# Mutating a minibinder against a Streptosporangiaceae acyl carrier protein

Target, an acyl carrier protein from Streptosporangiaceae: MDESRASIAAVISCTVAQVTGRESPREDPHLNLLDDFGVDSLALLEVVEILEKRFQVTIPDEDTGQMRTLGDLMSVLQRLTDPTSLRHR

Starting binder: PSLAELIDMHRRQGQEIHAEVYGHRLSAAELRRFAGILREAVSELLRRARALGGAIPEEVREEAERLIRNFRTFAERLERMAQ

The predicted pose of the binder on its target:
């Protein structure tokens, strides 16, 4: 994905809907994956796998274990897809 | 136990394994052991679903399919972490 932060948010929202079978969430970075969308720890791993394939990145296990909000996912993907940050771990 | 009950039991087990994996530093052997547990759970769910066939309520079938996908994903991730 080579588009803006809003485009990343849209892809995440679509992925969450796909995994949960629920309506796409609003693209509000403060929304909680578990409390607001029913994405528990197991479903999150499926979300992560789809996003890794879509963006052609590897999300570190440290990030995966600490993600709680839509904004957390957006921040990680933004970091991993930003050309100026590609060497950052 | 019913298929729905089996799904709930395995979901809880998977969530406990998740907490162990992300809450502690585990050895490669421990990670591989957890992956094996998840893969055996998938096998059990598939065997039970096949035995019931068309008698499975649609919502229970969908739950089983989601849990199986989730467990396969998690097991693969654990195996990669163990390398």
């Amino acid at each position: 994905m080579d588009e803006s932060r809003a485009s990343i948010a849209a892809v995440i929202s679509c992925t969450v809907a796909q995994v949960t079978g629920r309506e796409s969430p609003r693209e509000d970075p403060h929304l909680n994956l578990l409390d607001d969308f029913g994405v528990d720890s197991l479903a999150l791993l499926e979300v992560v796998e789809i996003l890794e394939k879509r963006f052609q990145v590897t999300i570190p296990d440290e990030d995966t274990g600490q993600m709680r909000t839509l904004g957390d996912l957006m921040s990680v993907l933004q970091r991993l897809t930003d050309p100026t940050s590609l060497r950052h771990r | 136990p019913s298929l729905a009950e089996l799904i709930d039991m395995h979901r809880r087990q998977g969530q406990e394994i998740h907490a162990e994996v992300y809450g502690h530093r585990l050895s490669a052997a421990e990670l591989r052991r957890f992956a094996g547990i998840l893969r055996e759970a998938v096998s059990e769910l598939l065997r039970r679903a096949r035995a019931l066939g068309g008698a499975i309520p649609e919502e229970v079938r969908e739950e089983a399919e989601r849990l199986i996908r989730n467990f396969r994903t998690f097991a693969e991730r654990l195996e990669r972490m163990a390398q």

All structures and outcomes here come from computation, not from experiment.

## p.Gly14Ala

Gly14, in the binder's first helix, grazes target Leu42. What does adding a methyl group do?

Result: The variant ranks worse than the starting design, which remains the current lead. Ala14 packs against Leu42, so the contacts do not explain the drop.

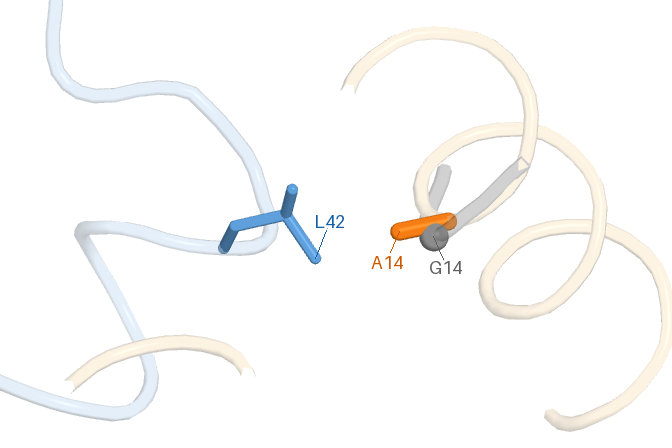
p.Gly14Ala beside Leu42, with the old side chain gray, the new one orange and the target blue. The close-ups each come from a single predicted structure, whose polar contacts are dashed; a bond that most other predictions lack is treated as absent in the text.

## p.Arg11Ile and p.Phe74Tyr

Binder Arg11 skims target Asp40 and Leu42, while Phe74, in the third helix, rests against Leu42 and Leu45. How do isoleucine and tyrosine compare?

Result: They rank far worse, with no reliable placement on the target. A hydroxyl may suit the leucine patch poorly, but either mutation could be responsible.

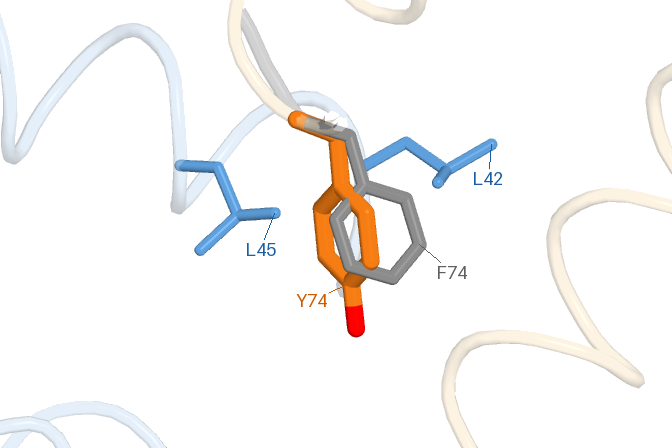
p.Phe74Tyr overlaid on the lead's pose, with target Leu42 and Leu45.

## p.Phe74Trp and p.Arg77Lys

Binder Phe74 covers the target leucines. Arg77 touches Leu45 and forms salt bridges with target Glu49, Glu52 and Asp61. What follows from a larger ring and a shorter cation?

Result: This variant ranks worse. The binder sits differently, and neither new residue keeps a stable contact. Tryptophan may be too bulky, though it is not tested alone.

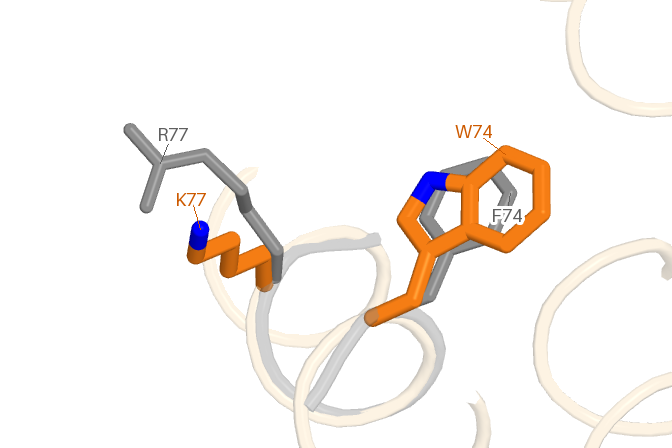
p.Phe74Trp and p.Arg77Lys, with the earlier binder overlaid on the new pose.

## p.Arg11Ser and p.Arg69Tyr

Binder Arg11 lies at the interface's edge, and third-helix Arg69 forms a salt bridge with target Glu46. What if both become neutral?

Result: The pair ranks far worse and yields no trustworthy pose. Removing positive charge near an acidic surface is a plausible cause.

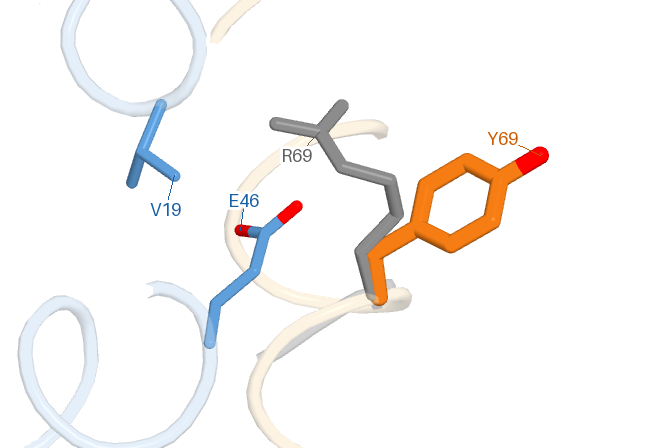
p.Arg69Tyr overlaid on the lead's pose, with target Val19 and Glu46.

## p.Thr73Ile

Thr73, in the binder's third helix, packs against target Leu45 and Glu49. How does a nonpolar branched residue fare?

Result: It ranks better and becomes the current lead. Ile73 keeps those contacts and also reaches Glu46, probably covering the leucine and the glutamates' carbon stems more fully.

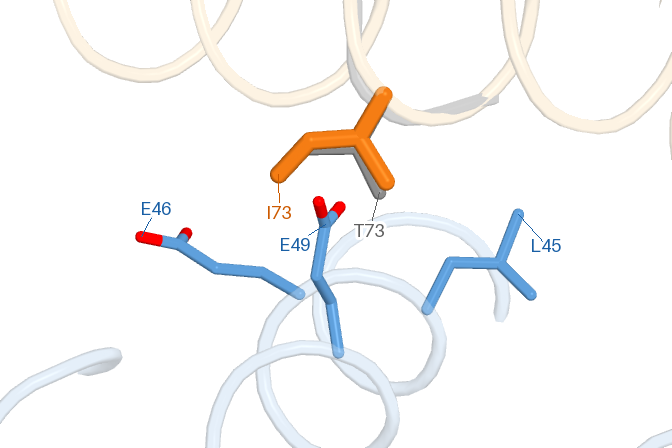
p.Thr73Ile with target Leu45, Glu46 and Glu49.

## p.Leu67Tyr and p.Glu76Leu

Binder Leu67 brushes target Leu42, and Glu76 sits near the like charge of target Glu49. What do a ring and a neutral side chain change?

Result: Together they rank worse. Tyr67 packs against Leu42 and Leu76 has no lasting contact. Added packing and less repulsion would seem helpful, so the loss is unexplained.

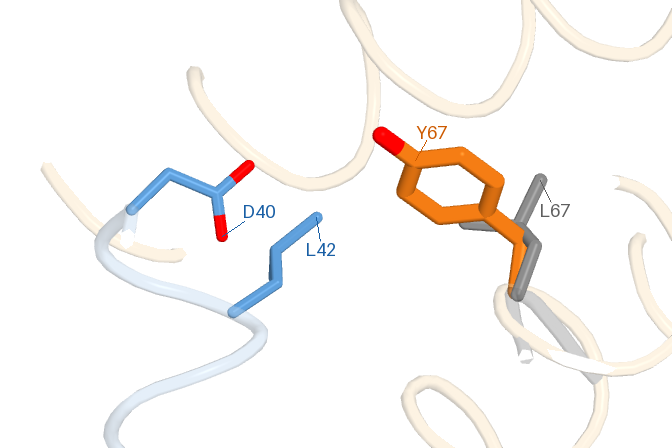
p.Leu67Tyr with target Asp40 and Leu42.

## p.Arg69Ala

Binder Arg69 lies against target Glu46 and pairs with its charge. What happens when it is trimmed to alanine?

Result: The design ranks worse. Ala69 no longer reaches the target, which suggests that arginine's packing and salt bridge contribute.

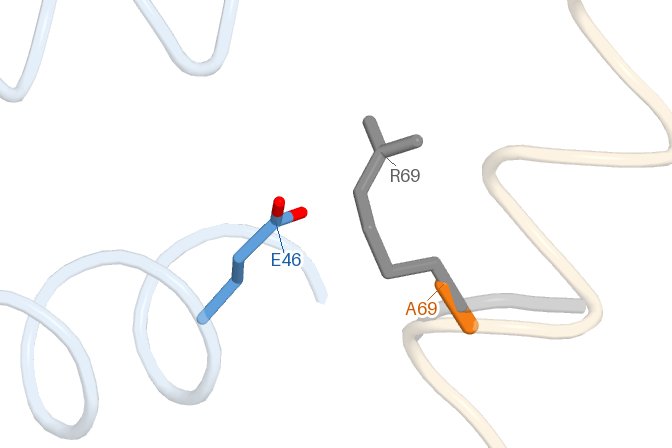
p.Arg69Ala with target Glu46.

## p.Arg11Tyr and p.Arg77Asn

Binder Arg11 lightly touches target Asp40 and Leu42, while Arg77 now bridges to Glu52 and Asp61. How do uncharged polar replacements compare?

Result: They rank about the same, and the lead is kept. The pose changes and neither new residue holds a contact, so the tie says little about these arginines in the original arrangement.

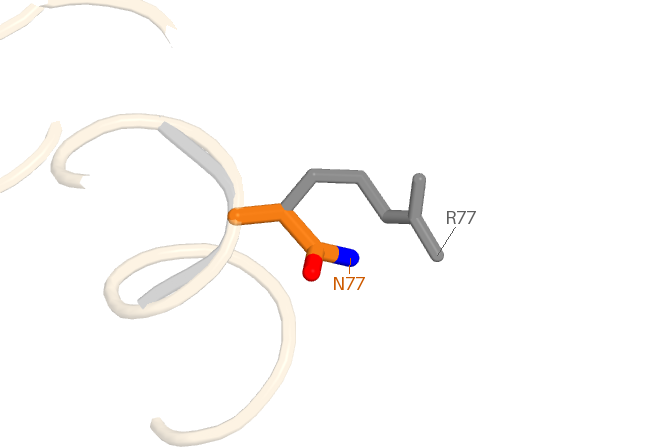
p.Arg77Asn, with the earlier binder overlaid on the new pose.

## p.Tyr22Phe and p.Arg77Gln

First-helix Tyr22 rests on target Asp61, Thr64 and Gly65, and binder Arg77 pairs with Glu52 and Asp61. What does removing a hydroxyl and a charge do?

Result: The variant ranks level with the lead, which stays. The binder shifts and both positions lose steady contact, leaving the tie unexplained.

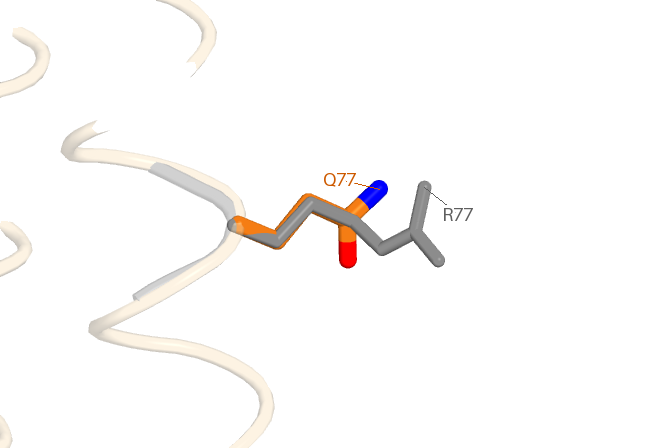
p.Arg77Gln, with the earlier binder overlaid on the new pose.

## p.Ile73Phe

Binder Ile73 contacts target Leu45, Glu46 and Glu49. How does an aromatic ring fare here?

Result: Phenylalanine ranks far worse. It touches the glutamates but loses Leu45, so shape appears to matter as well as hydrophobicity.

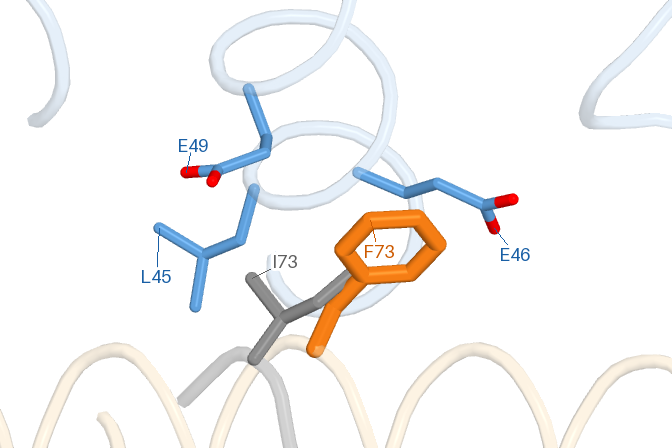
p.Ile73Phe with target Leu45, Glu46 and Glu49.

## p.His18Phe and p.Glu20Asp

In the binder's first helix, His18 packs against target Ser41 and Leu45, while Glu20 has no regular partner. What do a nonpolar ring and a shorter acid bring?

Result: The pair ranks better, and both mutations enter the current lead. Phe18 keeps histidine's partners and Asp20 stays off the target. A greasier ring against Leu45 is the likelier explanation, though the mutations are not separated.

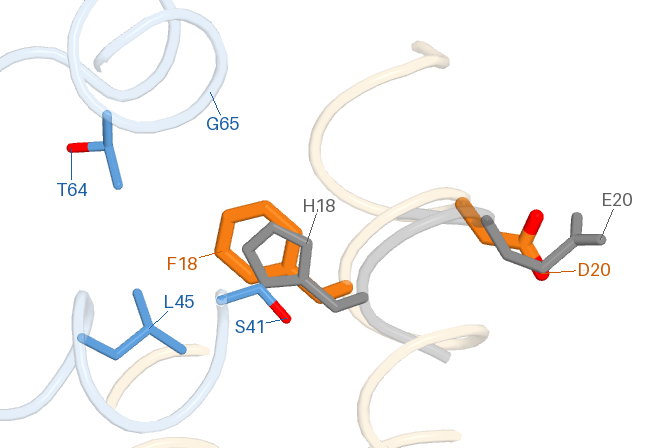
p.His18Phe and p.Glu20Asp with target Ser41, Leu45, Thr64 and Gly65.

## p.Asn70Gln and p.Leu78Ala

In the binder's third helix, Asn70 touches target Leu42 and hydrogen-bonds to Glu46, while Leu78 makes no steady contact. What if the first grows and the second shrinks?

Result: This variant ranks better and takes over as the current lead. Gln70 keeps those interactions and adds packing against Glu46. Its extra methylene may improve the fit, although Ala78 could contribute without touching the target.

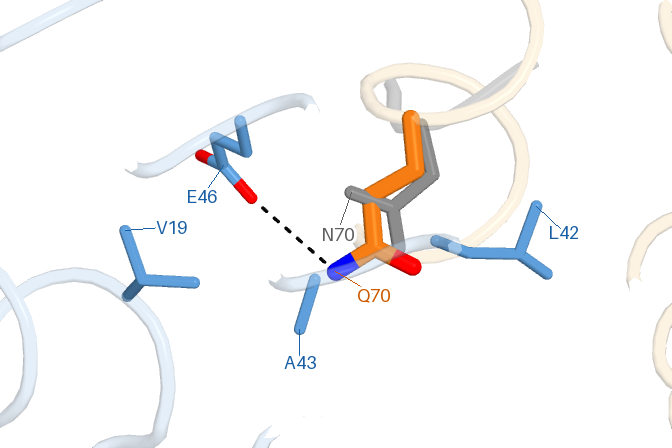
p.Asn70Gln with target Val19, Leu42, Ala43 and Glu46.

## p.Arg69Gln and p.Arg77Leu

Binder Arg69 pairs with target Glu46, and Arg77 now pairs with Glu49 and Glu52. How does the design respond to neutralizing both?

Result: It ranks far worse, with no dependable pose. These glutamates probably favor positive partners, consistent with the alanine result at position 69.

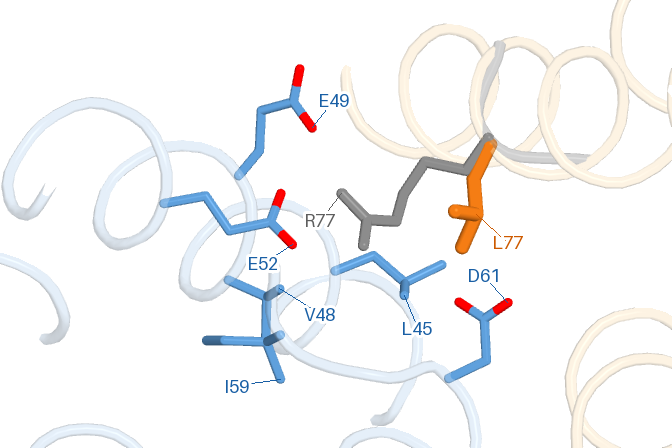
p.Arg77Leu overlaid on the lead's pose, with target Leu45, Val48, Glu49, Glu52, Ile59 and Asp61.

## p.Gln15Ile and p.Phe18Met

Binder Gln15 hydrogen-bonds to Asp40 in a target loop and touches Leu42, while Phe18 covers Ser41 and Leu45. How do isoleucine and methionine compare?

Result: They rank far worse. The binder moves and neither residue stays in contact. Isoleucine cannot make the side-chain hydrogen bond and methionine lacks a flat ring, so either may matter.

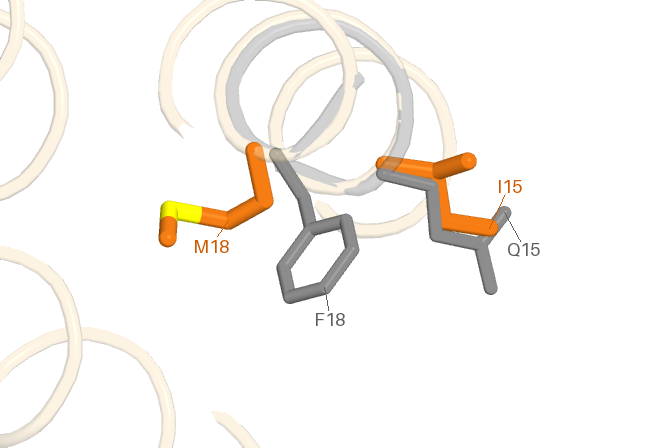
p.Gln15Ile and p.Phe18Met, with the earlier binder overlaid on the new pose.

## p.Tyr22Arg and p.Arg80Asn

Binder Tyr22 now packs against target Leu45, Asp61, Thr64 and Gly65, and third-helix Arg80 bridges to Glu49. What does relocating a positive charge do?

Result: The variant ranks far worse. In its altered pose, neither new residue engages the target steadily. Losing the ring's packing may be the larger cost, but that is not isolated.

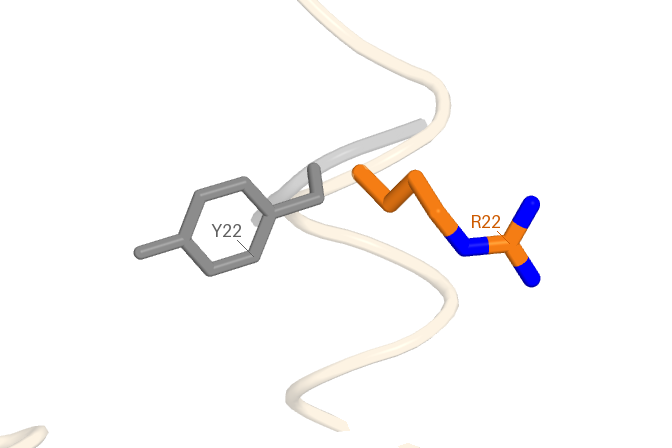
p.Tyr22Arg, with the earlier binder overlaid on the new pose.

## p.Arg50Gln and p.Arg77Lys

Arg50, in the binder's second helix, lies off the interface, while Arg77 bridges to target Glu49 and Glu52. How do glutamine and lysine fare?

Result: They rank about the same, leaving the lead unchanged. Gln50 stays clear of the target, Lys77 pairs with Glu52 and Asp61, and binder Arg80 loses Glu49. Either cation seems workable at position 77, which casts more suspicion on tryptophan in the earlier lysine variant.

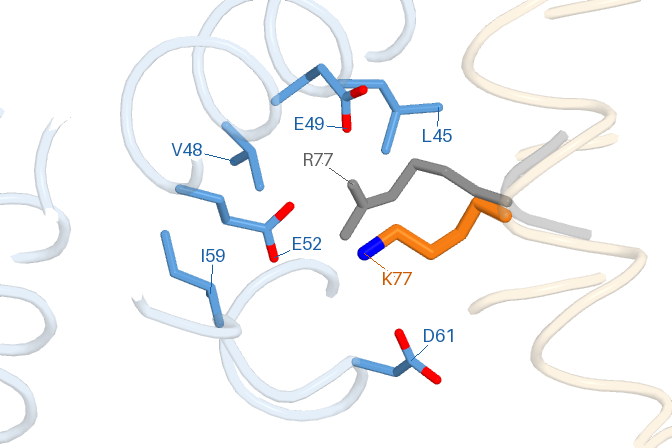
p.Arg77Lys with target Leu45, Val48, Glu49, Glu52, Ile59 and Asp61.

## p.Phe74Leu and p.Met81Tyr

Binder Phe74 spans target Leu42 and Leu45, and Met81 rests against Asp61. What follows from removing one ring and adding another?

Result: The combination ranks worse. Tyr81 adds a hydrogen bond to Asp61 and binder Arg77 gains packing on Leu45, but Leu74 misses Leu42. Binder Arg69 also stops packing against Glu46, and Arg80 loses its salt bridge. The losses apparently outweigh the gains.

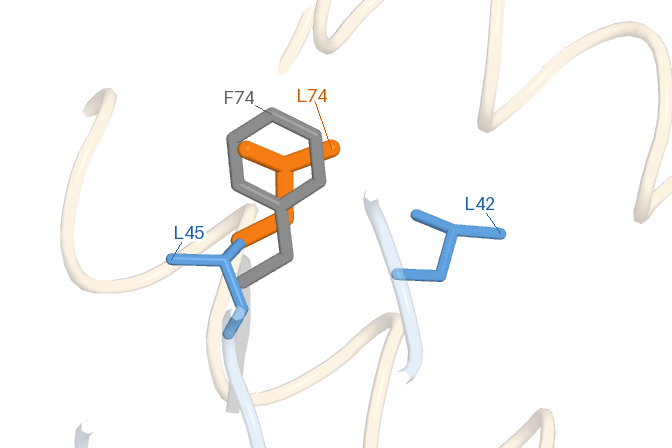
p.Phe74Leu with target Leu42 and Leu45.

## The final design

The best design carries p.His18Phe, p.Glu20Asp, p.Asn70Gln, p.Thr73Ile and p.Leu78Ala. It ranks far better than the start, and its interface is predicted with confidence.

Final binder: PSLAELIDMHRRQGQEIFADVYGHRLSAAELRRFAGILREAVSELLRRARALGGAIPEEVREEAERLIRQFRIFAERAERMAQ

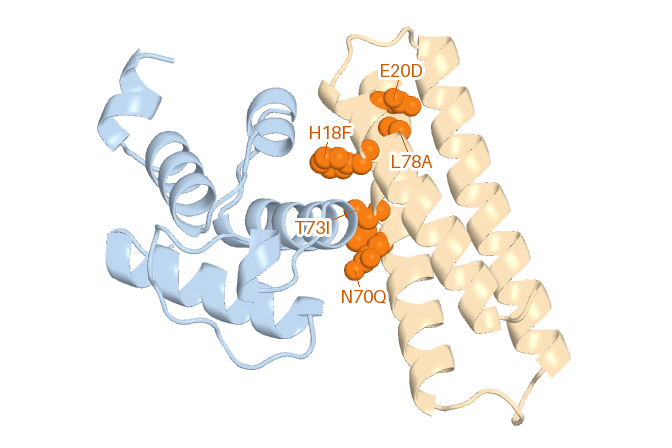
The final complex, with the target pale blue, the binder pale orange and the changed side chains as orange spheres.

## What this target wants

The predictions favor well-fitted nonpolar cover for target Leu42 and Leu45, supplied by binder Phe18, Phe71, Ile73 and Phe74, with Tyr22 extending toward Asp61, Thr64 and Gly65. Around this patch, they favor hydrogen bonds from Gln15 to target Asp40 and from Gln70 to Glu46. The target's glutamates suit positive partners: Arg69 for Glu46, arginine or lysine at position 77 near Glu52, and Arg80 near Glu49.

The predictions disfavor phenylalanine at binder position 73 and removing Arg69. Every replacement of Phe74 also ranks worse, though always alongside another mutation. Extra contact alone is no guarantee of improvement, as alanine at position 14 shows.